# A helical minibinder against a bacterial PIN domain-containing protein

The binder covers a largely helical surface of a bacterial PIN domain-containing protein, where a patch of valine, leucine and aromatic side chains is bordered by charged residues and short loops.

Target sequence: MITFVDTNVLLDVFLPDPRWGEASKKLLDQAYAQGSLIINEIIYAELAPQFTGRSLLDDTLKVLGIRIVSLDLESAYGAGMKWKEYRKAGGTRNRVLADFLIAAHAKMHADRLLTRDRGFYKKYFSDIEIF

Starting binder, 68 residues: SREALIEQFIKLSANLAEMILIRAYYKIKRTGGASLEIARGYLSEAEEQIISINASLPEDYKKKIAAL

In silico complex, binder last:
């Protein structure tokens, strides 16, 4: 099983977050029990500010066995169309295109998305398993 | 503060080591215990991964503390 991991779940462990750290770590442990973890360039970029240098970020991802899968144009187009639908349905502008790119990429390249933002993804991306 | 950074380093270091070991545990378990040599190989890999991060993570936090 391949799990796409959202930024906040990884940050909960890396900061660490005093509120969410243990819960997110338990979910990551369960994901290791069931298979492998992936991210993309959007998650990578959002993680980067927590690290003093790129080499530490890269080494951390490597020792954790987190594989980076590059964003493709089919996923990006699908994300753009979902974003248009969201805005037409009265969606607030506090949801950025990155949220839709993450979900579309996870649908194409993973079996499920691990995120704390379960309500948004379940409502707008019903064809993706949310972990 | 210096104390907050030291606490963050300790917690992060512990989290990373634990995740490396949990991942190694499930890699071994998925082999169904095929051989002690295969299991030893995964444990040796985890050991090397922990050593690798322990070489760089403390130096990163020393730089952060020095910048206070």
């Amino acid at each position: 099983m391949i799990t796409f991991v959202d930024t906040n779940v990884l940050l909960d462990v890396f900061l660490p977050d005093p509120r969410w750290g243990e819960a997110s770590k338990k979910l990551l442990d369960q994901a290791y029990a069931q298979g492998s973890l992936i991210i993309n360039e959007i998650i990578y970029a959002e993680l980067a500010p927590q690290f003093t240098g790129r080499s530490l970020l890269d080494d951390t991802l490597k020792v954790l066995g987190i594989r980076i899968v590059s964003l493709d144009l089919e996923s990006a187009y699908g994300a753009g169309m979902k974003w248009k639908e969201y805005r037409k349905a009265g969606g607030t502008r506090n949801r950025v295109l990155a949220d839709f790119l993450i979900a579309a990429h996870a649908k194409m390249h993973a079996d499920r998305l691990l995120t704390r933002d379960r309500g948004f993804y379940k409502k707008y991306f019903s064809d993706i398993e949310i972990f | 503060s210096r104390e907050a950074l030291i606490e963050q380093f300790i917690k992060l270091s512990a989290n990373l080591a634990e995740m490396i070991l949990i991942r190694a545990y499930y890699k071994i378990k998925r082999t169904g215990g095929a051989s002690l040599e295969i299991a030893r190989g995964y444990l040796s890999e985890a050991e090397e991964q922990i050593i690798s991060i322990n070489a760089s993570l403390p130096e990163d936090y020393k730089k952060k503390i020095a910048a206070l």

Binder helix 1 runs from target F14 and P16, past target K25, L28 and L64, to target Y32 and A33. Helix 2 lies against target T52, L56, T60 and V63. All structures and outcomes here are computational predictions, not experimental measurements. Each trial alters the parent sequence, meaning the best design so far, and is compared with it. Residues belong to the binder unless marked as the target's.

## Trial 1: Q49I

Q49I is expected to hurt greatly. Q49, on helix 2, rests against target V63. Although isoleucine seems a natural partner for valine, the variant has no reliably modelled binding position, so there are no new contacts to explain the loss.

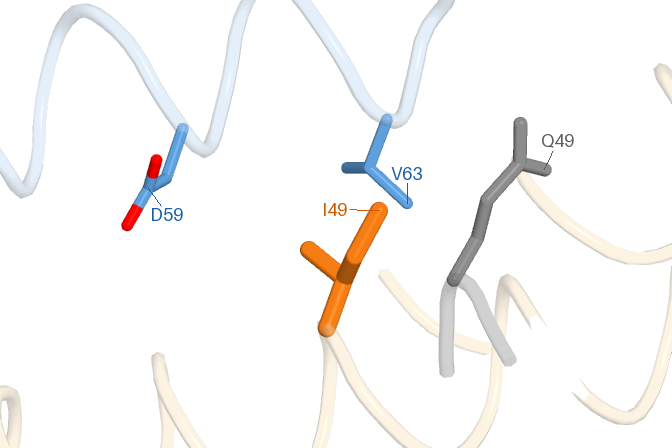
Q49I near target D59 and V63, with the old side chain gray, the new one orange and target residues blue. Dashes in these pictures mark polar contacts in a single prediction; the text counts only contacts that most of the models share.

## Trial 2: R23N/Q49Y

Predicted affinity falls sharply with R23N/Q49Y. In the parent sequence, R23 of helix 1 stretches across target Y32, L64 and G65, while Q49 meets target V63. The variant cannot be placed with confidence. Asparagine may be too short to replace arginine, but either change could be responsible.

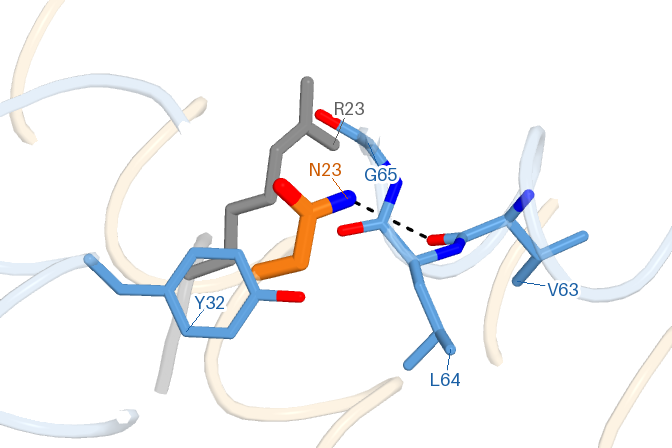
R23N beside target Y32, V63, L64 and G65.

## Trial 3: D60L

The calculation strongly disfavors D60L. D60, on helix 2, hydrogen-bonds to target T52 and touches target L56. A leucine side chain cannot make that bond, which may be why no dependable complex emerges.

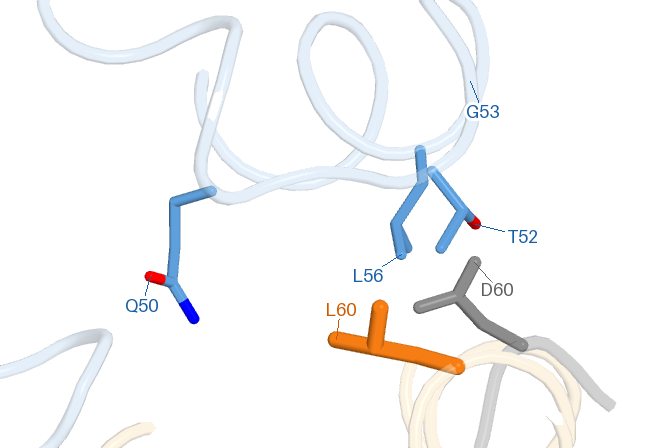
D60L with target Q50, T52, G53 and L56.

## Trial 4: Y26M

Y26M is expected to help and enters the parent sequence. Methionine at this helix 1 position covers target Y32 and A33, as tyrosine does. Nearby, R23 gains a salt bridge to target D29 and a hydrogen bond to the backbone of target L64, and M19 reaches target K25. E18 no longer sits near the like charge of target D29, although N15 loses its bond to target V13 and L16 leaves target F14. A slimmer, flexible side chain may let the helix settle more favorably.

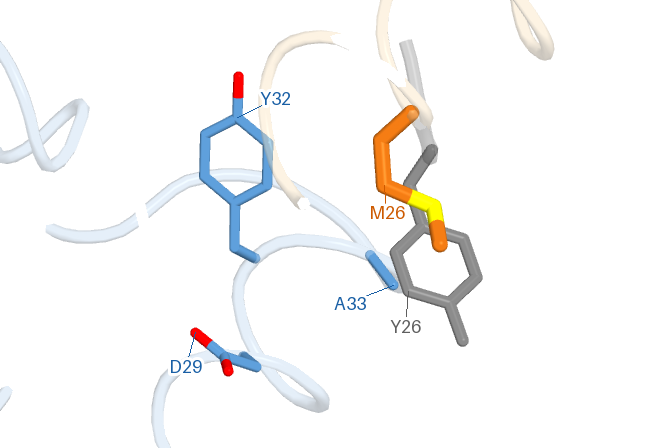
Y26M next to target D29, Y32 and A33.

## Trial 5: K63E/K64R

K63E/K64R is predicted to be harmful. Both lysines, late in helix 2, lie against target T52, and K64 hydrogen-bonds to the backbone of target Q50. E63 forms a hydrogen bond to target T52, while R64 stays against that residue but lacks the backbone bond. The exchange may be a poor one, though the changes are not tested separately.

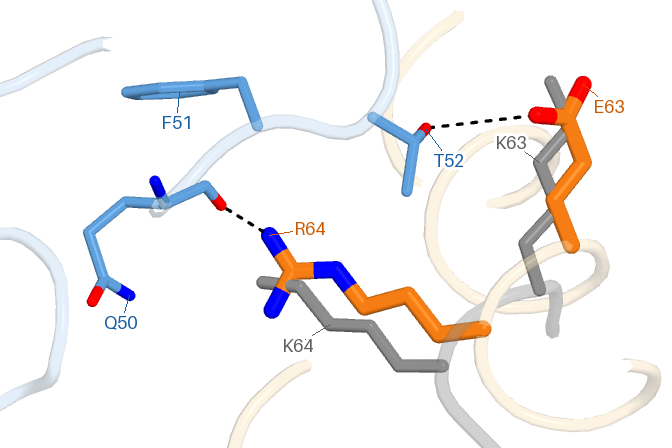
K63E/K64R around target Q50, F51 and T52.

## Trial 6: D60E

With D60E, predicted affinity falls. Glutamate keeps the hydrogen bonds that aspartate now makes to the side chain and backbone of target T52. It also reaches target F51, and L57 moves against target L56. These contacts do not explain the decline; a longer side chain may simply cost more to hold in place.

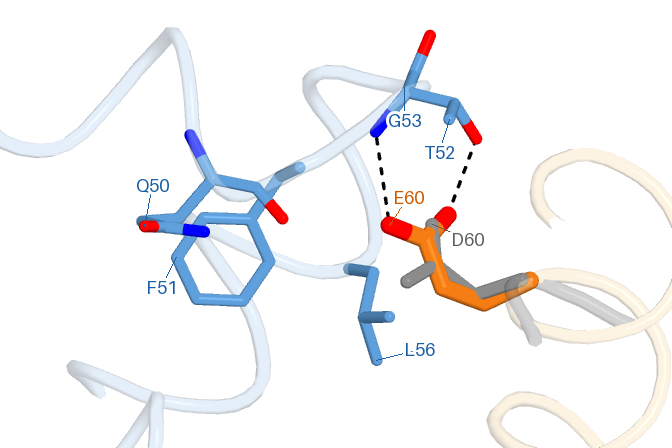
D60E among target Q50, F51, T52, G53 and L56.

## Trial 7: E18I/D60E

E18I/D60E is strongly disfavored by the calculation. Isoleucine removes the salt bridge between E18, on helix 1, and target K25, and the binder's position becomes uncertain. Since D60E alone is less damaging, the further loss points to E18I, plausibly through the missing charge pair.

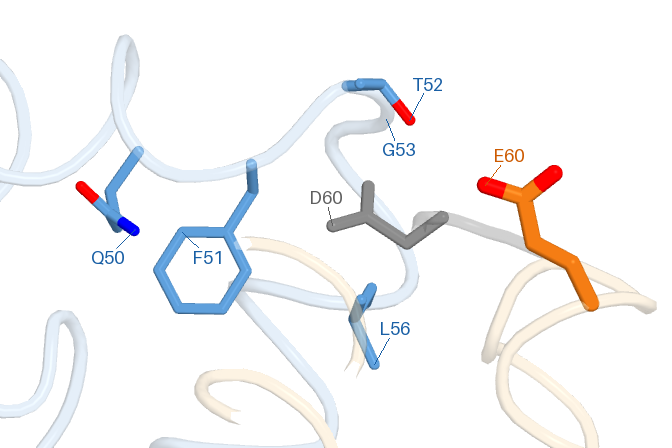
D60E near target F51, T52 and L56, with the variant laid onto the earlier design's pose.

## Trial 8: L57A/D60T

A large drop in predicted affinity follows L57A/D60T. Position 57 only grazes target L56, whether leucine or alanine. The binder's new T60 still touches target T52 but makes none of aspartate's hydrogen bonds. Their loss is the likelier cause, although an effect of L57A cannot be excluded.

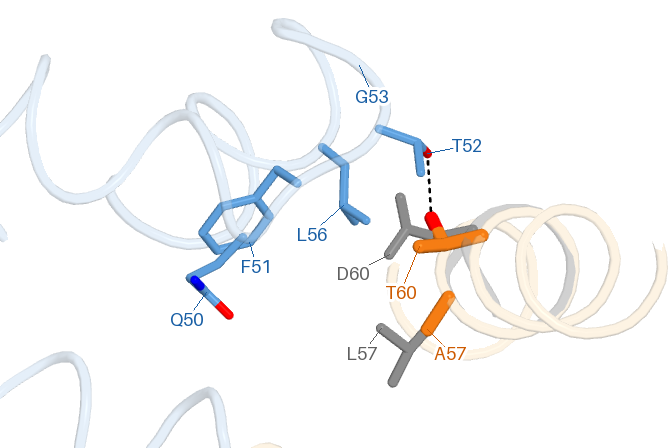
L57A/D60T with target Q50, F51, T52, G53 and L56.

## Trial 9: N15Y

N15Y is predicted to be very harmful. N15, on helix 1, lies against target K25. Tyrosine adds target V13 and L64 and a hydrogen bond to target D29, and Q8 and L16 also gain contacts. However, M19 loses target V13, K25 and L28, suggesting that the ring, in this orientation, crowds methionine off the hydrophobic patch.

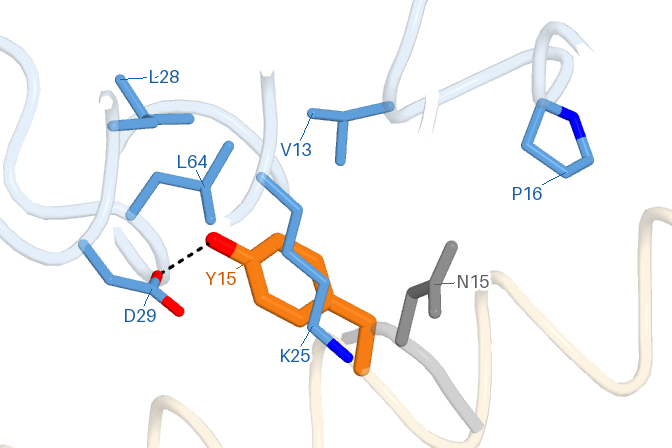
N15Y amid target V13, P16, K25, L28, D29 and L64.

## Trial 10: M26Y/K64R

M26Y/K64R is expected to hurt considerably. The restored tyrosine still covers target Y32 and A33, and R64 keeps the backbone bond to target Q50 while leaving target T52. Despite some new packing elsewhere, R23 loses its salt bridge to target D29, L16 loses target T60 and M19 loses target V13. This fits a ring at position 26 disturbing R23, but K64R may share the blame.

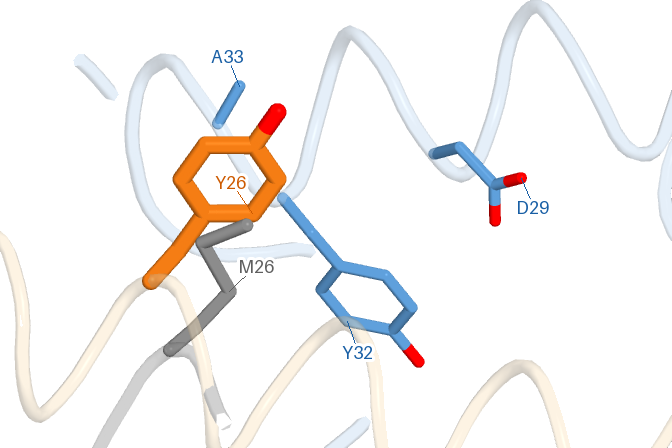
M26Y beside target D29, Y32 and A33.

## Trial 11: M26F/S56M

Predicted affinity falls steeply for M26F/S56M. Phenylalanine retains target Y32 and A33. On helix 2, M56 lies against target L56 and D59, where serine only brushes the former. Helix 1 gains some contacts, but R23 loses its bonds to target D29 and L64, and D60 its backbone bond to target T52. A ring at position 26 again coincides with the missing salt bridge, though neither change is isolated.

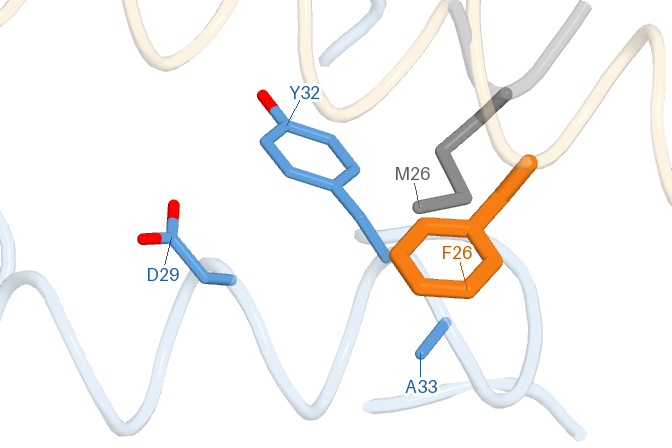
M26F alongside target D29, Y32 and A33.

## Trial 12: L12F

L12F is predicted to be harmless but no real improvement, so it is not kept. On helix 1, phenylalanine preserves leucine's contact with target F14 and adds target F51. N15 regains its backbone bond to target V13 and M26 reaches target D29, while Q8 leaves target P16 and L16 leaves target T60. The gains and losses appear to cancel.

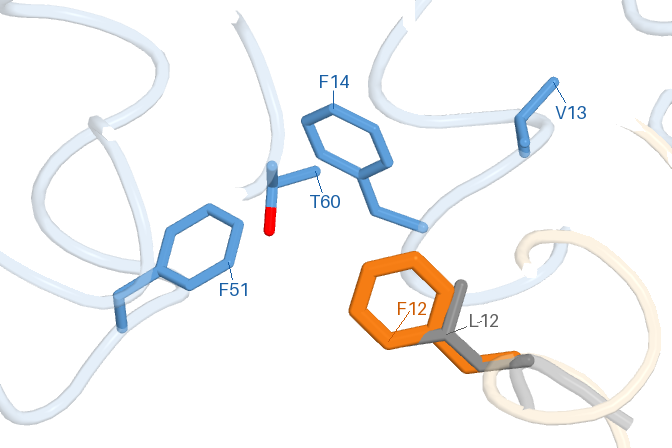
L12F with target V13, F14, F51 and T60.

## Trial 13: M19D

The calculation weighs heavily against M19D. M19 sits in the middle of helix 1, among target V13, K25, L28 and L64. Aspartate would put a short, charged group into this mostly nonpolar setting, and the cost of stripping away its water probably explains why no convincing binding arrangement is found.

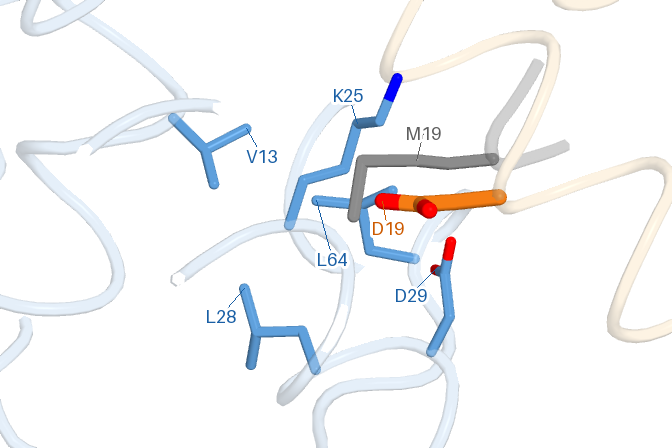
M19D near target V13, K25, L28, D29 and L64, with the variant overlaid on the earlier design's pose.

## Trial 14: Q49I

Q49I, now in a parent sequence carrying M26, is again expected to hurt greatly. Glutamine still meets target V63, and the isoleucine variant again lacks a trustworthy placement. Glutamine's polarity or greater helix preference may matter, but the contacts leave the reason open.

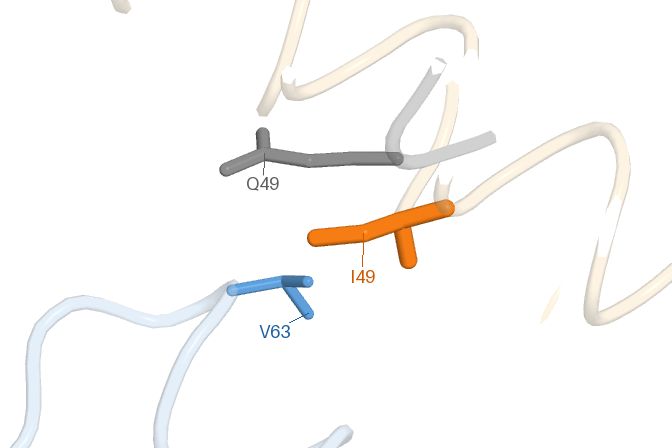
Q49I beside target V63, with the variant superimposed on the earlier design's pose.

## Trial 15: S56A/D60P

S56A/D60P is predicted to be highly harmful. Alanine, like serine, only skims target L56, but proline holds none of aspartate's contacts with target T52 and L56. K63 and K64 also let go of the target, though Q8 gains a backbone bond to target L15. Proline lacks a backbone amide hydrogen and may distort the end of helix 2; its effect is not separated from that of S56A.

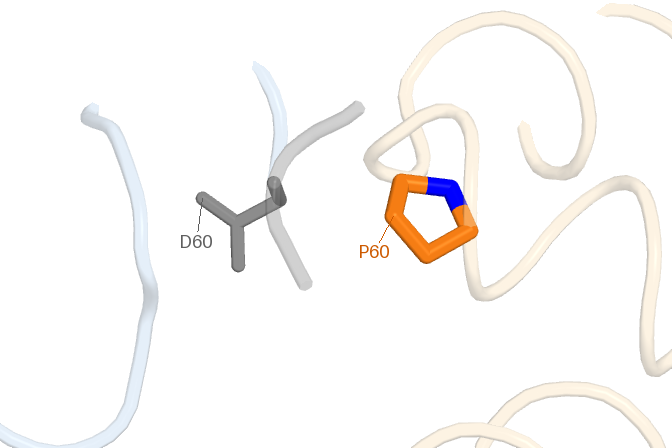
D60P, with the old binder laid onto the new pose and no target residue close enough to draw.

## Trial 16: L12M/N15Y

Predicted affinity rises with L12M/N15Y, and both changes join the parent sequence. M12 keeps target F14 and adds target F51. Where asparagine meets only target K25, Y15 also covers target V13, P16 and G21 and hydrogen-bonds to the backbone of target E22. E18 gains packing against target K25.

Unlike in trial 9, M19 retains target K25 and L28, losing only target V13. Methionine at position 12 thus appears to let the tyrosine lie along the edge of the patch without displacing M19. L12M is not tested alone, so its independent value is unknown.

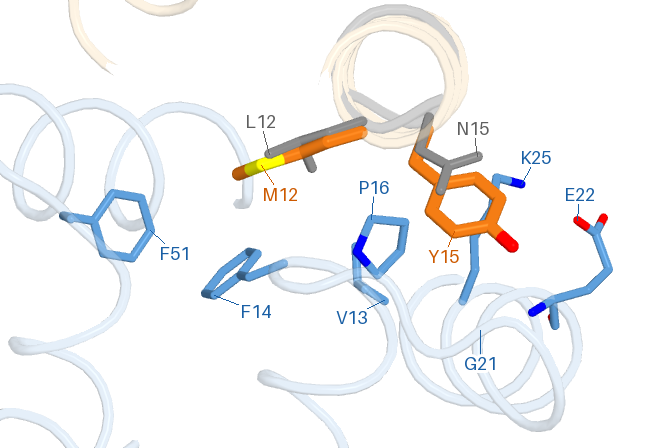
L12M/N15Y with target V13, F14, P16, G21, E22, K25 and F51.

## Trial 17: E18Y

E18Y lowers predicted affinity by a wide margin. E18 lies against target K25 and forms a salt bridge with it, despite the nearby like charge of target E22. With tyrosine, the complex cannot be modelled reliably. As in trial 7, losing the charge pair is a plausible cause.

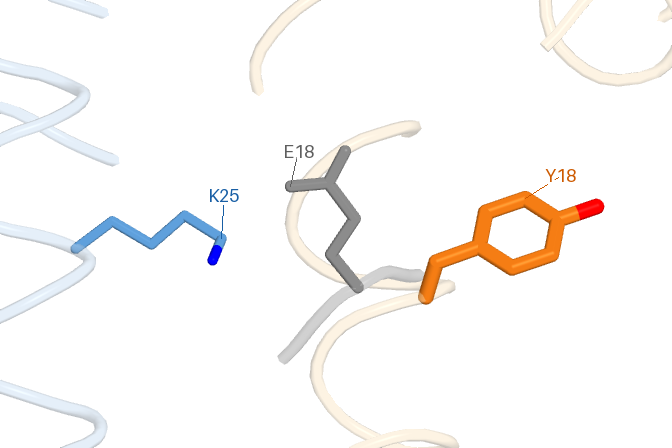
E18Y next to target K25, with the variant laid onto the earlier design's pose.

## The final design and the target's preferences

The best design is L12M/N15Y/Y26M. The calculation favors it far above the start and models its interface with confidence.

Final sequence: SREALIEQFIKMSAYLAEMILIRAYMKIKRTGGASLEIARGYLSEAEEQIISINASLPEDYKKKIAAL

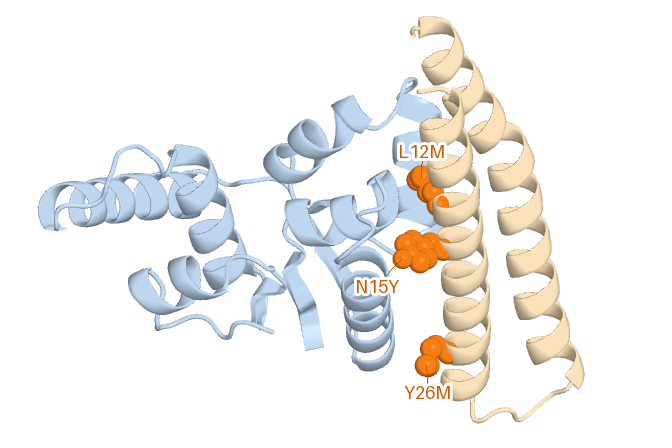
The whole final complex, with the target pale blue, the binder pale orange and side chains that differ from the start as orange spheres.

The predictions favor a nonpolar face on helix 1, with L16, M19 and I20 covering the patch around target L28, V63 and L64. Methionine is preferred at position 26, over target Y32 and A33, where it accompanies a salt bridge from R23 to target D29. Position 12 accepts several large hydrophobic side chains near target F14, but tyrosine at position 15 is favored only in the trial that pairs it with M12.

Around this core, the predictions favor specific polar residues: glutamate at 18 for target K25, glutamine at 49 beside target V63, and aspartate at 60 for target T52, where even glutamate does worse. K63 and K64 are probably best retained, although they change only in combinations. The calculation argues against aspartate at 19, aromatic rings at 26, proline at 60, and hydrophobic replacements at 18, 49 or 60. Extra contacts are not expected to help when they displace the central packing or the polar bonds around it.